Edits to a minibinder against the putative acetyltransferase YdaF

The target was the putative ribosomal N-acetyltransferase YdaF from Acetobacterium.

Target sequence: MNVQLRNLKLNDAHSIMNHATGPVVRNLGKVAQKSFALDDIHSFILKDKNVYRVKQINKAIMYENKIIGTISLMIQEDDGSKSGELVFWIGESYWGRGITQNAIKEMCQLGLSEFNLVRIFAVPIFENIRARKVLEKSGFRLEGIMRKSVCLNDQVHNACMYTLLK

Starting binder sequence: MSKKVVYRAIGKDDSGEFFEVTAARDDGGKISVTIEPAPDATEPTEEPLAGYTPDVEEEVRRKTEQYREMRRFINFMRRS

Predicted structure:
């Protein structure tokens, strides 16, 4: 599998924007009504450590020498929990090829071994069947459903707590 | 070097999640702004304190916008 993770670069922002607009943001059959701008991606890549106290490990998902998505592990440093939140996406044209599962495997191995996490979690909305299936195939277990816990496009949705334990 | 808090606020990002802003000034006059999630908050608030000046206000606005920008992309990822 030609999937590799590397650190994000500022020059990745345009490619990220191209993959992240239109159909790829259609999670519940709707195009996202609240868009994001190129400056949002820039701020995410350049993040000011003193402003953003959550430690983040951010990687580009590379496939065939092209950036096609991102994966991040957000680690809470101030609570001692040794827990991290996994967030990930790839462009819609790359779905169904096992790419996301490989990216998740690499990031989780990094988090559990090099950052000494004991718990990695992800919280897809209930209706995001694709994300839920890729997490289950990656060894995550559903711990519960947090009812009415998220708002997306002015609608309240349930979120699923998926975990991978060391 | 000691820091004096000159501003606190609870803000709300575009997804409705609350965050806390703290601005402080050290003995050398340097402004620092720290922003972190505030999951227990229920409404926006603003608390200027002694030492809240136009330069502090400008730095708070700039850093808060950076935070909101970053949050928009994080929320995109969470929902994708």
């Amino acid at each position: 599998m030609n999937v590799q993770l590397r650190n994000l670069k500022l020059n990745d922002a345009h490619s990220i924007m191209n993959h992240a607009t239109g159909p790829v943001v259609r999670n519940l059959g709707k195009v996202a009504q609240k868009s994001f701008a190129l400056d949002d991606i820039h701020s995410f890549i350049l993040k000011d450590k003193n402003v953003y106290r959550v430690k983040q490990i951010n990687k580009a998902i590379m496939y065939e020498n092209k950036i096609i998505g991102t994966i991040s592990l957000m680690i809470q440093e101030d609570d001692g929990s040794k827990s991290g939140e996994l967030v990930f996406w790839i462009g819609e044209s790359y779905w169904g090829r096992g790419i996301t599962q490989n990216a998740i495997k690499e990031m989780c191995q990094l988090g559990l071994s090099e950052f000494n996490l004991v718990r990695i979690f992800a919280v897809p909305i209930f209706e995001n069947i694709r994300a839920r299936k890729v997490l289950e195939k990656s060894g995550f277990r559903l711990e519960g459903i947090m009812r009415k816990s998220v708002c997306l496009n002015d609608q309240v949705h349930n979120a699923c707590m998926y975990t991978l334990l060391k | 070097m000691s820091k004096k808090v000159v501003y606190r606020a609870i803000g709300k990002d575009d997804s409705g999640e609350f965050f806390e802003v703290t601005a402080a000034r050290d003995d050398g006059g340097k402004i620092s702004v720290t922003i972190e999630p505030a999951p227990d908050a229920t409404e926006p608030t603003e608390e200027p304190l002694a030492g809240y000046t136009p330069d502090v206000e400008e730095e708070v606005r700039r850093k808060t916008e950076q935070y909101r920008e970053m949050r928009r992309f994080i929320n995109f990822m969470r929902r994708s």

All structures and binding effects were computed rather than measured, and may be mistaken.

The first variant carried p.Thr34Val and p.Arg72Trp, and predicted binding was greatly reduced relative to the starting design, the initial incumbent. In the binder's third strand, Thr34 had rested against target Arg53, while helical Arg72 had formed a salt bridge with target Asp40. Tryptophan cannot supply that charge, but the variant could not be placed reliably, leaving the cause uncertain.

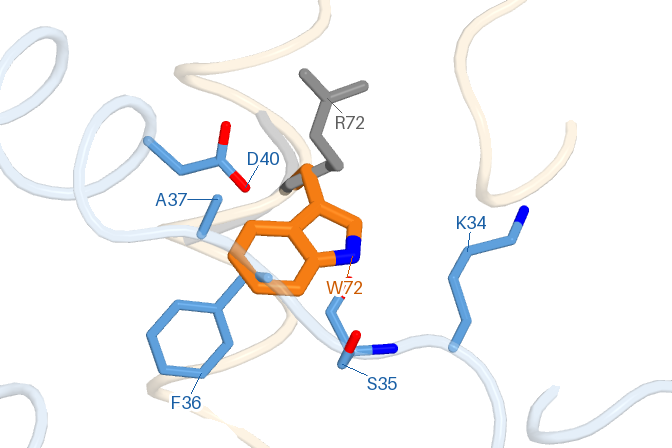
The p.Arg72Trp edit, overlaid on the incumbent's pose near target Phe36 and Asp40, with the old side chain gray, the new one orange and target residues blue. In every panel, a dashed line is a polar contact in that particular model; the text follows the consensus of the predictions, so the two can differ.

With p.Arg72Asp and p.Phe73Leu, the modelled interface deteriorated severely. No dependable pose emerged. Aspartate would face target Asp40 with a like charge, and leucine would probably underfill the site that binder Phe73 had occupied among target Ile16, Phe36, Asp40, Ile41 and Phe44.

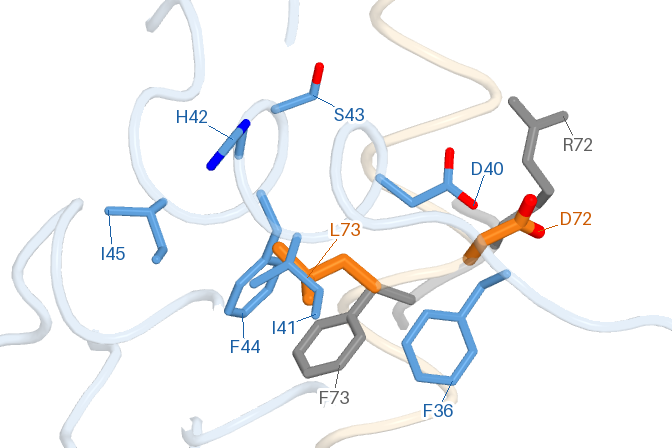
The p.Phe73Leu and p.Arg72Asp edits, overlaid on the incumbent's pose near target Phe36, Asp40 and Phe44.

The pairing of p.Ile35Met and p.Met70Leu was predicted to be strongly deleterious. Binder Ile35 had touched target Val51 and shared a backbone hydrogen bond with it, while helical Met70 had lain against target Phe44 and Tyr52. Both edits conserved hydrophobicity, suggesting that shape mattered, although the variant's placement was too uncertain to tell.

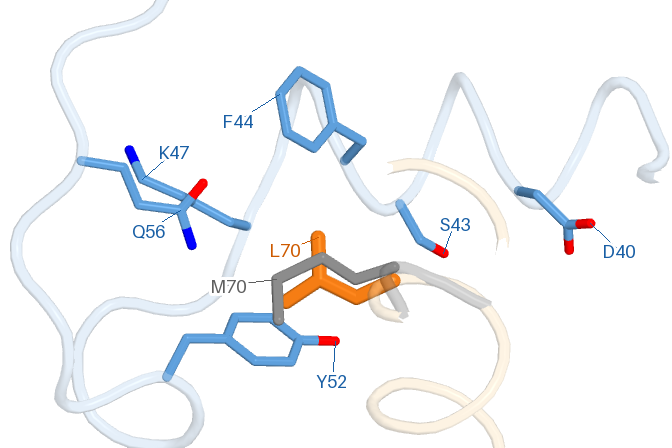
The p.Met70Leu edit, overlaid on the incumbent's pose near target Phe44 and Tyr52.

Combining p.Thr34Gln with p.Phe73Leu sharply reduced predicted binding. Again the binder found no convincing position. The recurrence of Leu73 cast suspicion on the loss of the aromatic ring, though neither variant isolated it.

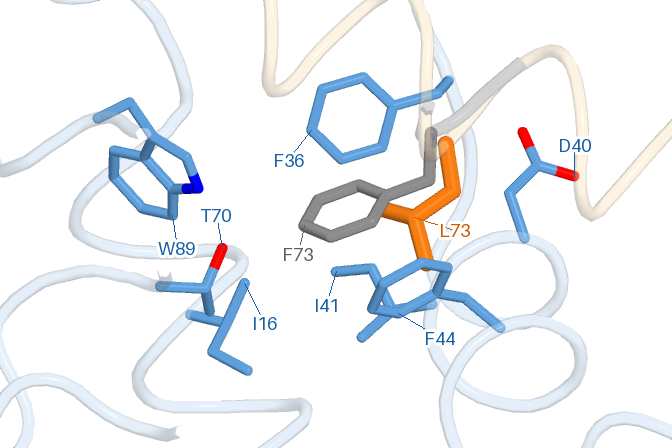
The p.Phe73Leu edit, overlaid on the incumbent's pose near target Ile16, Phe36, Ile41 and Phe44.

With p.Glu69Arg and p.Ser80Ala, predicted binding improved, and this variant became the incumbent. Helical Glu69 had hydrogen-bonded to target Ser43 but sat close to the similarly charged Asp39 and Asp40. Arginine lay against both aspartates, plausibly relieving repulsion. At the binder's terminus, Ala80 kept the contact with target Trp89 and the backbone hydrogen bond to Asn128, but lost the one to Arg130.

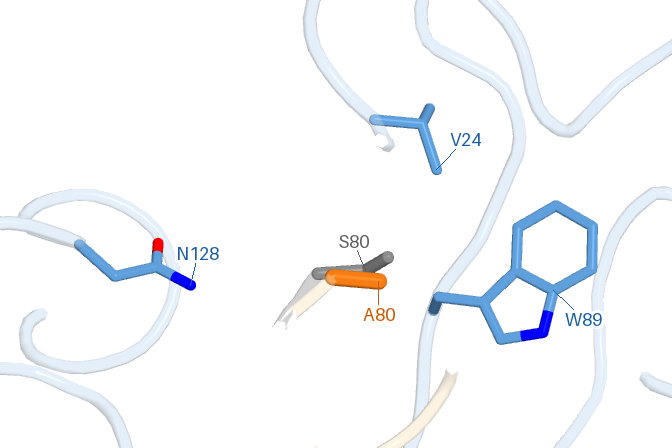
The p.Ser80Ala edit, shown with target Val24, Trp89 and Asn128.

The edits p.Glu36Arg and p.Phe76Leu were together predicted to be neutral, and were not retained. Binder position 36, in the third strand, lost a salt bridge to target Arg53 but still touched it. Helical Leu76 kept target Leu28 and Phe36, gave up Ala20, Val24 and Trp89, and reached Val25. New contacts elsewhere, including binder Ala80 with target Val24, may have compensated.

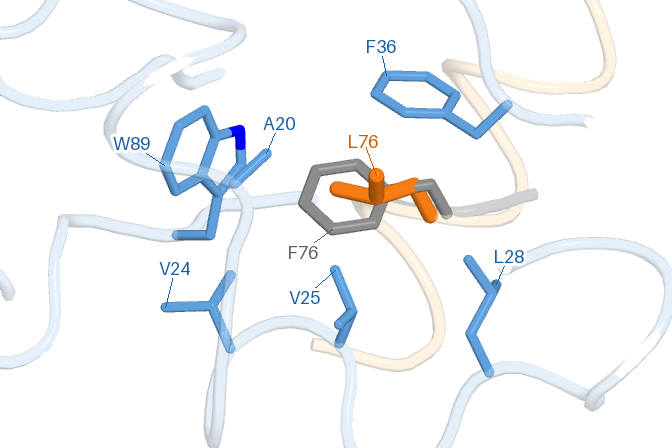
The p.Phe76Leu edit, shown with target Ala20, Val25, Leu28, Phe36 and Trp89.

The modelled interface improved with p.Ile10Thr and p.Arg62Glu, and both were carried forward. Neither position, in the binder's first strand and helix respectively, touched the target consistently before or after, so contacts did not explain the gain.

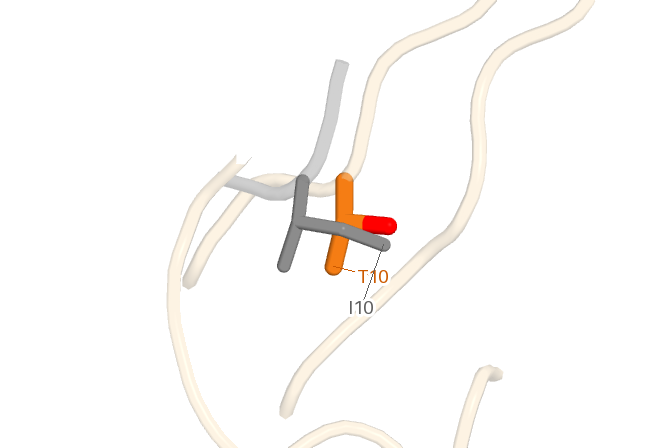
The p.Ile10Thr edit, with no target residue near enough to be drawn.

A variant bearing p.Arg72Leu and p.Phe76Ile showed a large reduction in predicted binding. Binder Leu72 only grazed target Asp40, and the salt bridge was gone. Ile76 touched target Leu28 and Phe36, whereas phenylalanine had spanned Ala20, Val24, Phe36 and Trp89. Either change could have contributed.

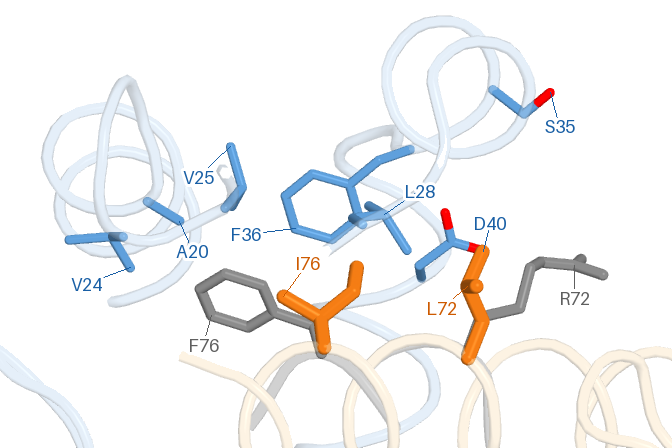
The p.Phe76Ile and p.Arg72Leu edits, shown with target Ala20, Leu28, Phe36 and Asp40.

The helix edits p.Gln66Gly and p.Arg71Lys were predicted to be beneficial and entered the incumbent. Glycine gave up Gln66's hydrogen bond to target Tyr52 and only brushed Ser43 and Tyr52, while position 71 remained without a lasting contact. Binder Arg78 gained packing against target Glu85, and Ile35 lost packing against target Val51. The helix may have settled differently, but the contacts offered no clear explanation.

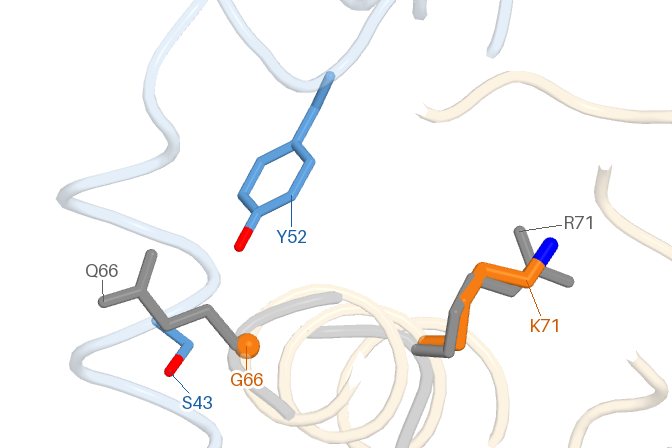
The p.Gln66Gly and p.Arg71Lys edits, shown with target Ser43 and Tyr52.

Predicted binding was reduced by p.Ile35Leu with p.Phe76Ile. Binder Leu35 preserved the backbone hydrogen bonds to target Val51 and Arg53 and the contact with Tyr52. Ile76 again traded target Ala20, Val24 and Trp89 for Leu28, making it the likelier cause. Because Leu76 had lost those same contacts in a neutral variant, isoleucine's β-branching, which suits helices less well, may have mattered.

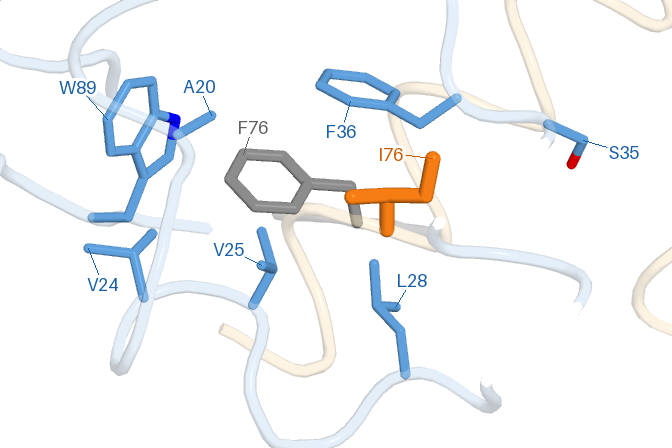
The p.Phe76Ile edit, shown with target Ala20, Val24, Leu28, Phe36 and Trp89.

Under p.Met70Ala and p.Ala80Ser, the modelled interface deteriorated. Binder Ala70 still touched target Phe44 but exchanged Lys47 for Ser43, and binder Ile35 and Lys63 lost interactions with target Tyr52. Ser80 kept its backbone hydrogen bond to target Asn128 but left Trp89. Thinner nonpolar packing at either site could account for the result.

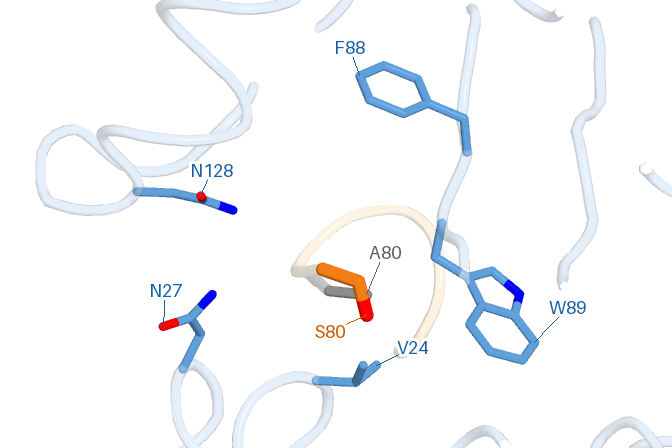
The p.Ala80Ser edit, shown with target Trp89 and Asn128.

The combination of p.Arg72Tyr and p.Met77Leu was predicted to be highly deleterious. Binder Tyr72 left target Asp40 to touch Phe36 and hydrogen-bond with Ser35, although binder Arg69 now formed a salt bridge with Asp40. Helical Met77 had reached target Phe44, Val87 and Trp89, whereas leucine met only Trp89, and binder Phe76 and Ala80 lost that tryptophan. Methionine's length and flexibility probably suited this hydrophobic surface better.

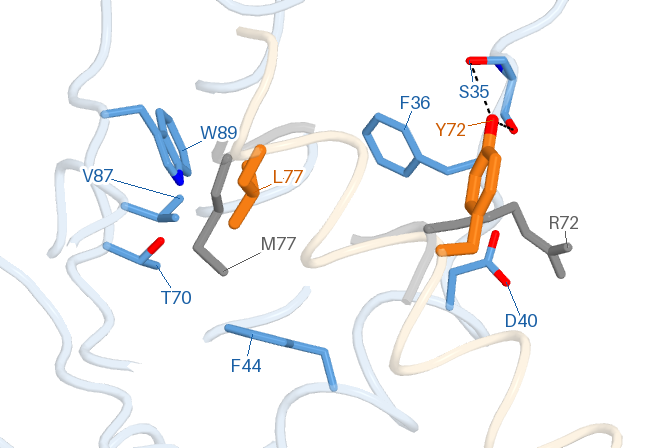
The p.Met77Leu and p.Arg72Tyr edits, shown with target Ser35, Asp40, Phe44, Val87 and Trp89.

Introducing p.Glu36Ala and p.Arg78Ser reduced predicted binding substantially. Binder Ala36 scarcely reached target Arg53. Near the helix end, Arg78 had lain across target Glu85, Val87 and Val123, forming a salt bridge with Glu85, while serine merely skimmed Val87. Neighboring binder Arg79 also lost target Ile125 and its hydrogen bond to the Val123 backbone, suggesting that this end had loosened.

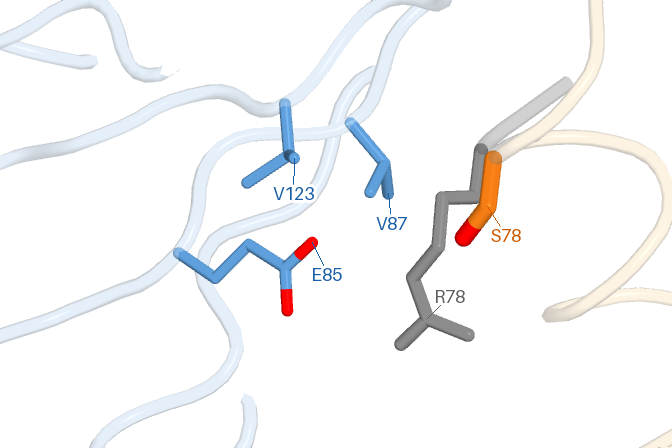
The p.Arg78Ser edit, shown with target Glu85, Val87 and Val123.

Predicted binding was essentially unchanged by p.Thr34Tyr and p.Pro39Asn, so the incumbent stood. Binder Tyr34 leaned on target Arg53 as threonine had, and Asn39, in a loop, gained only a glancing contact with target Asp78. Both positions appeared to accommodate these replacements.

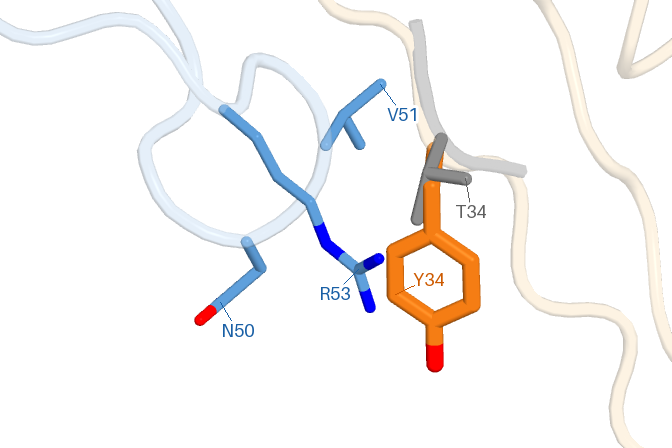
The p.Thr34Tyr edit, shown with target Asn50, Val51 and Arg53.

With p.Phe73Val and p.Arg78Gly, the modelled interface deteriorated markedly. Binder Val73 retained most of phenylalanine's neighbors but fell short of target Ile16. Gly78, like serine, forfeited target Glu85 and Val123, and binder Arg79 suffered the same losses as before. Both shortened side chains were plausible causes.

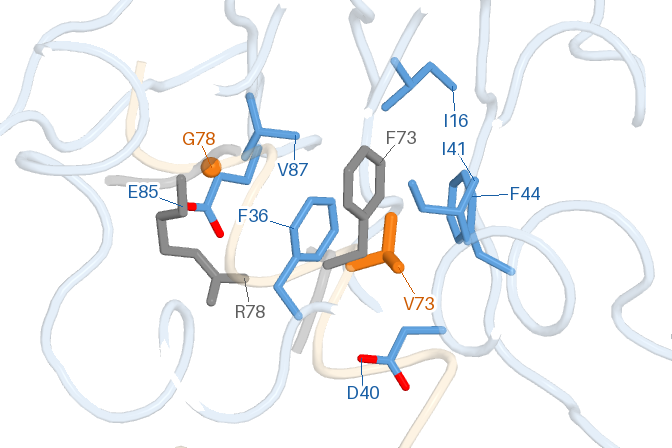
The p.Phe73Val and p.Arg78Gly edits, shown with target Ile16, Phe44, Glu85 and Val87.

The best design overall carried p.Ile10Thr, p.Arg62Glu, p.Gln66Gly, p.Glu69Arg, p.Arg71Lys and p.Ser80Ala. Its predicted binding was greatly improved over the start, and its interface was modelled with confidence.

Final binder sequence: MSKKVVYRATGKDDSGEFFEVTAARDDGGKISVTIEPAPDATEPTEEPLAGYTPDVEEEVREKTEGYRRMKRFINFMRRA

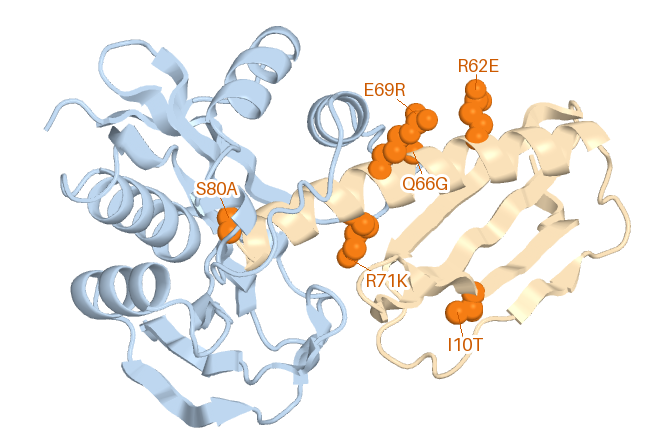
The final complex, with the target pale blue, the binder pale orange and side chains differing from the start as orange spheres.

Although edits were only ever tested in pairs, the predictions favored a helix presenting large hydrophobic side chains: binder Phe73 among target Ile16, Phe36, Ile41 and Phe44, Met70 and Ile74 against target Phe44, and Phe76 and Met77 against target Trp89. They also favored flanking arginines, at binder positions 69 and 72 beside target Asp39 and Asp40, and at 78 beside target Glu85. Binder Ile35 supplied backbone pairing with target Val51 and Arg53, and Ala80 a small nonpolar contact with target Trp89. Variants to avoid, by these predictions, were those that replaced Arg72 or Arg78, shrank Phe73, shortened Met70 or Met77, put isoleucine at 76, or placed acidic residues against the target's aspartates.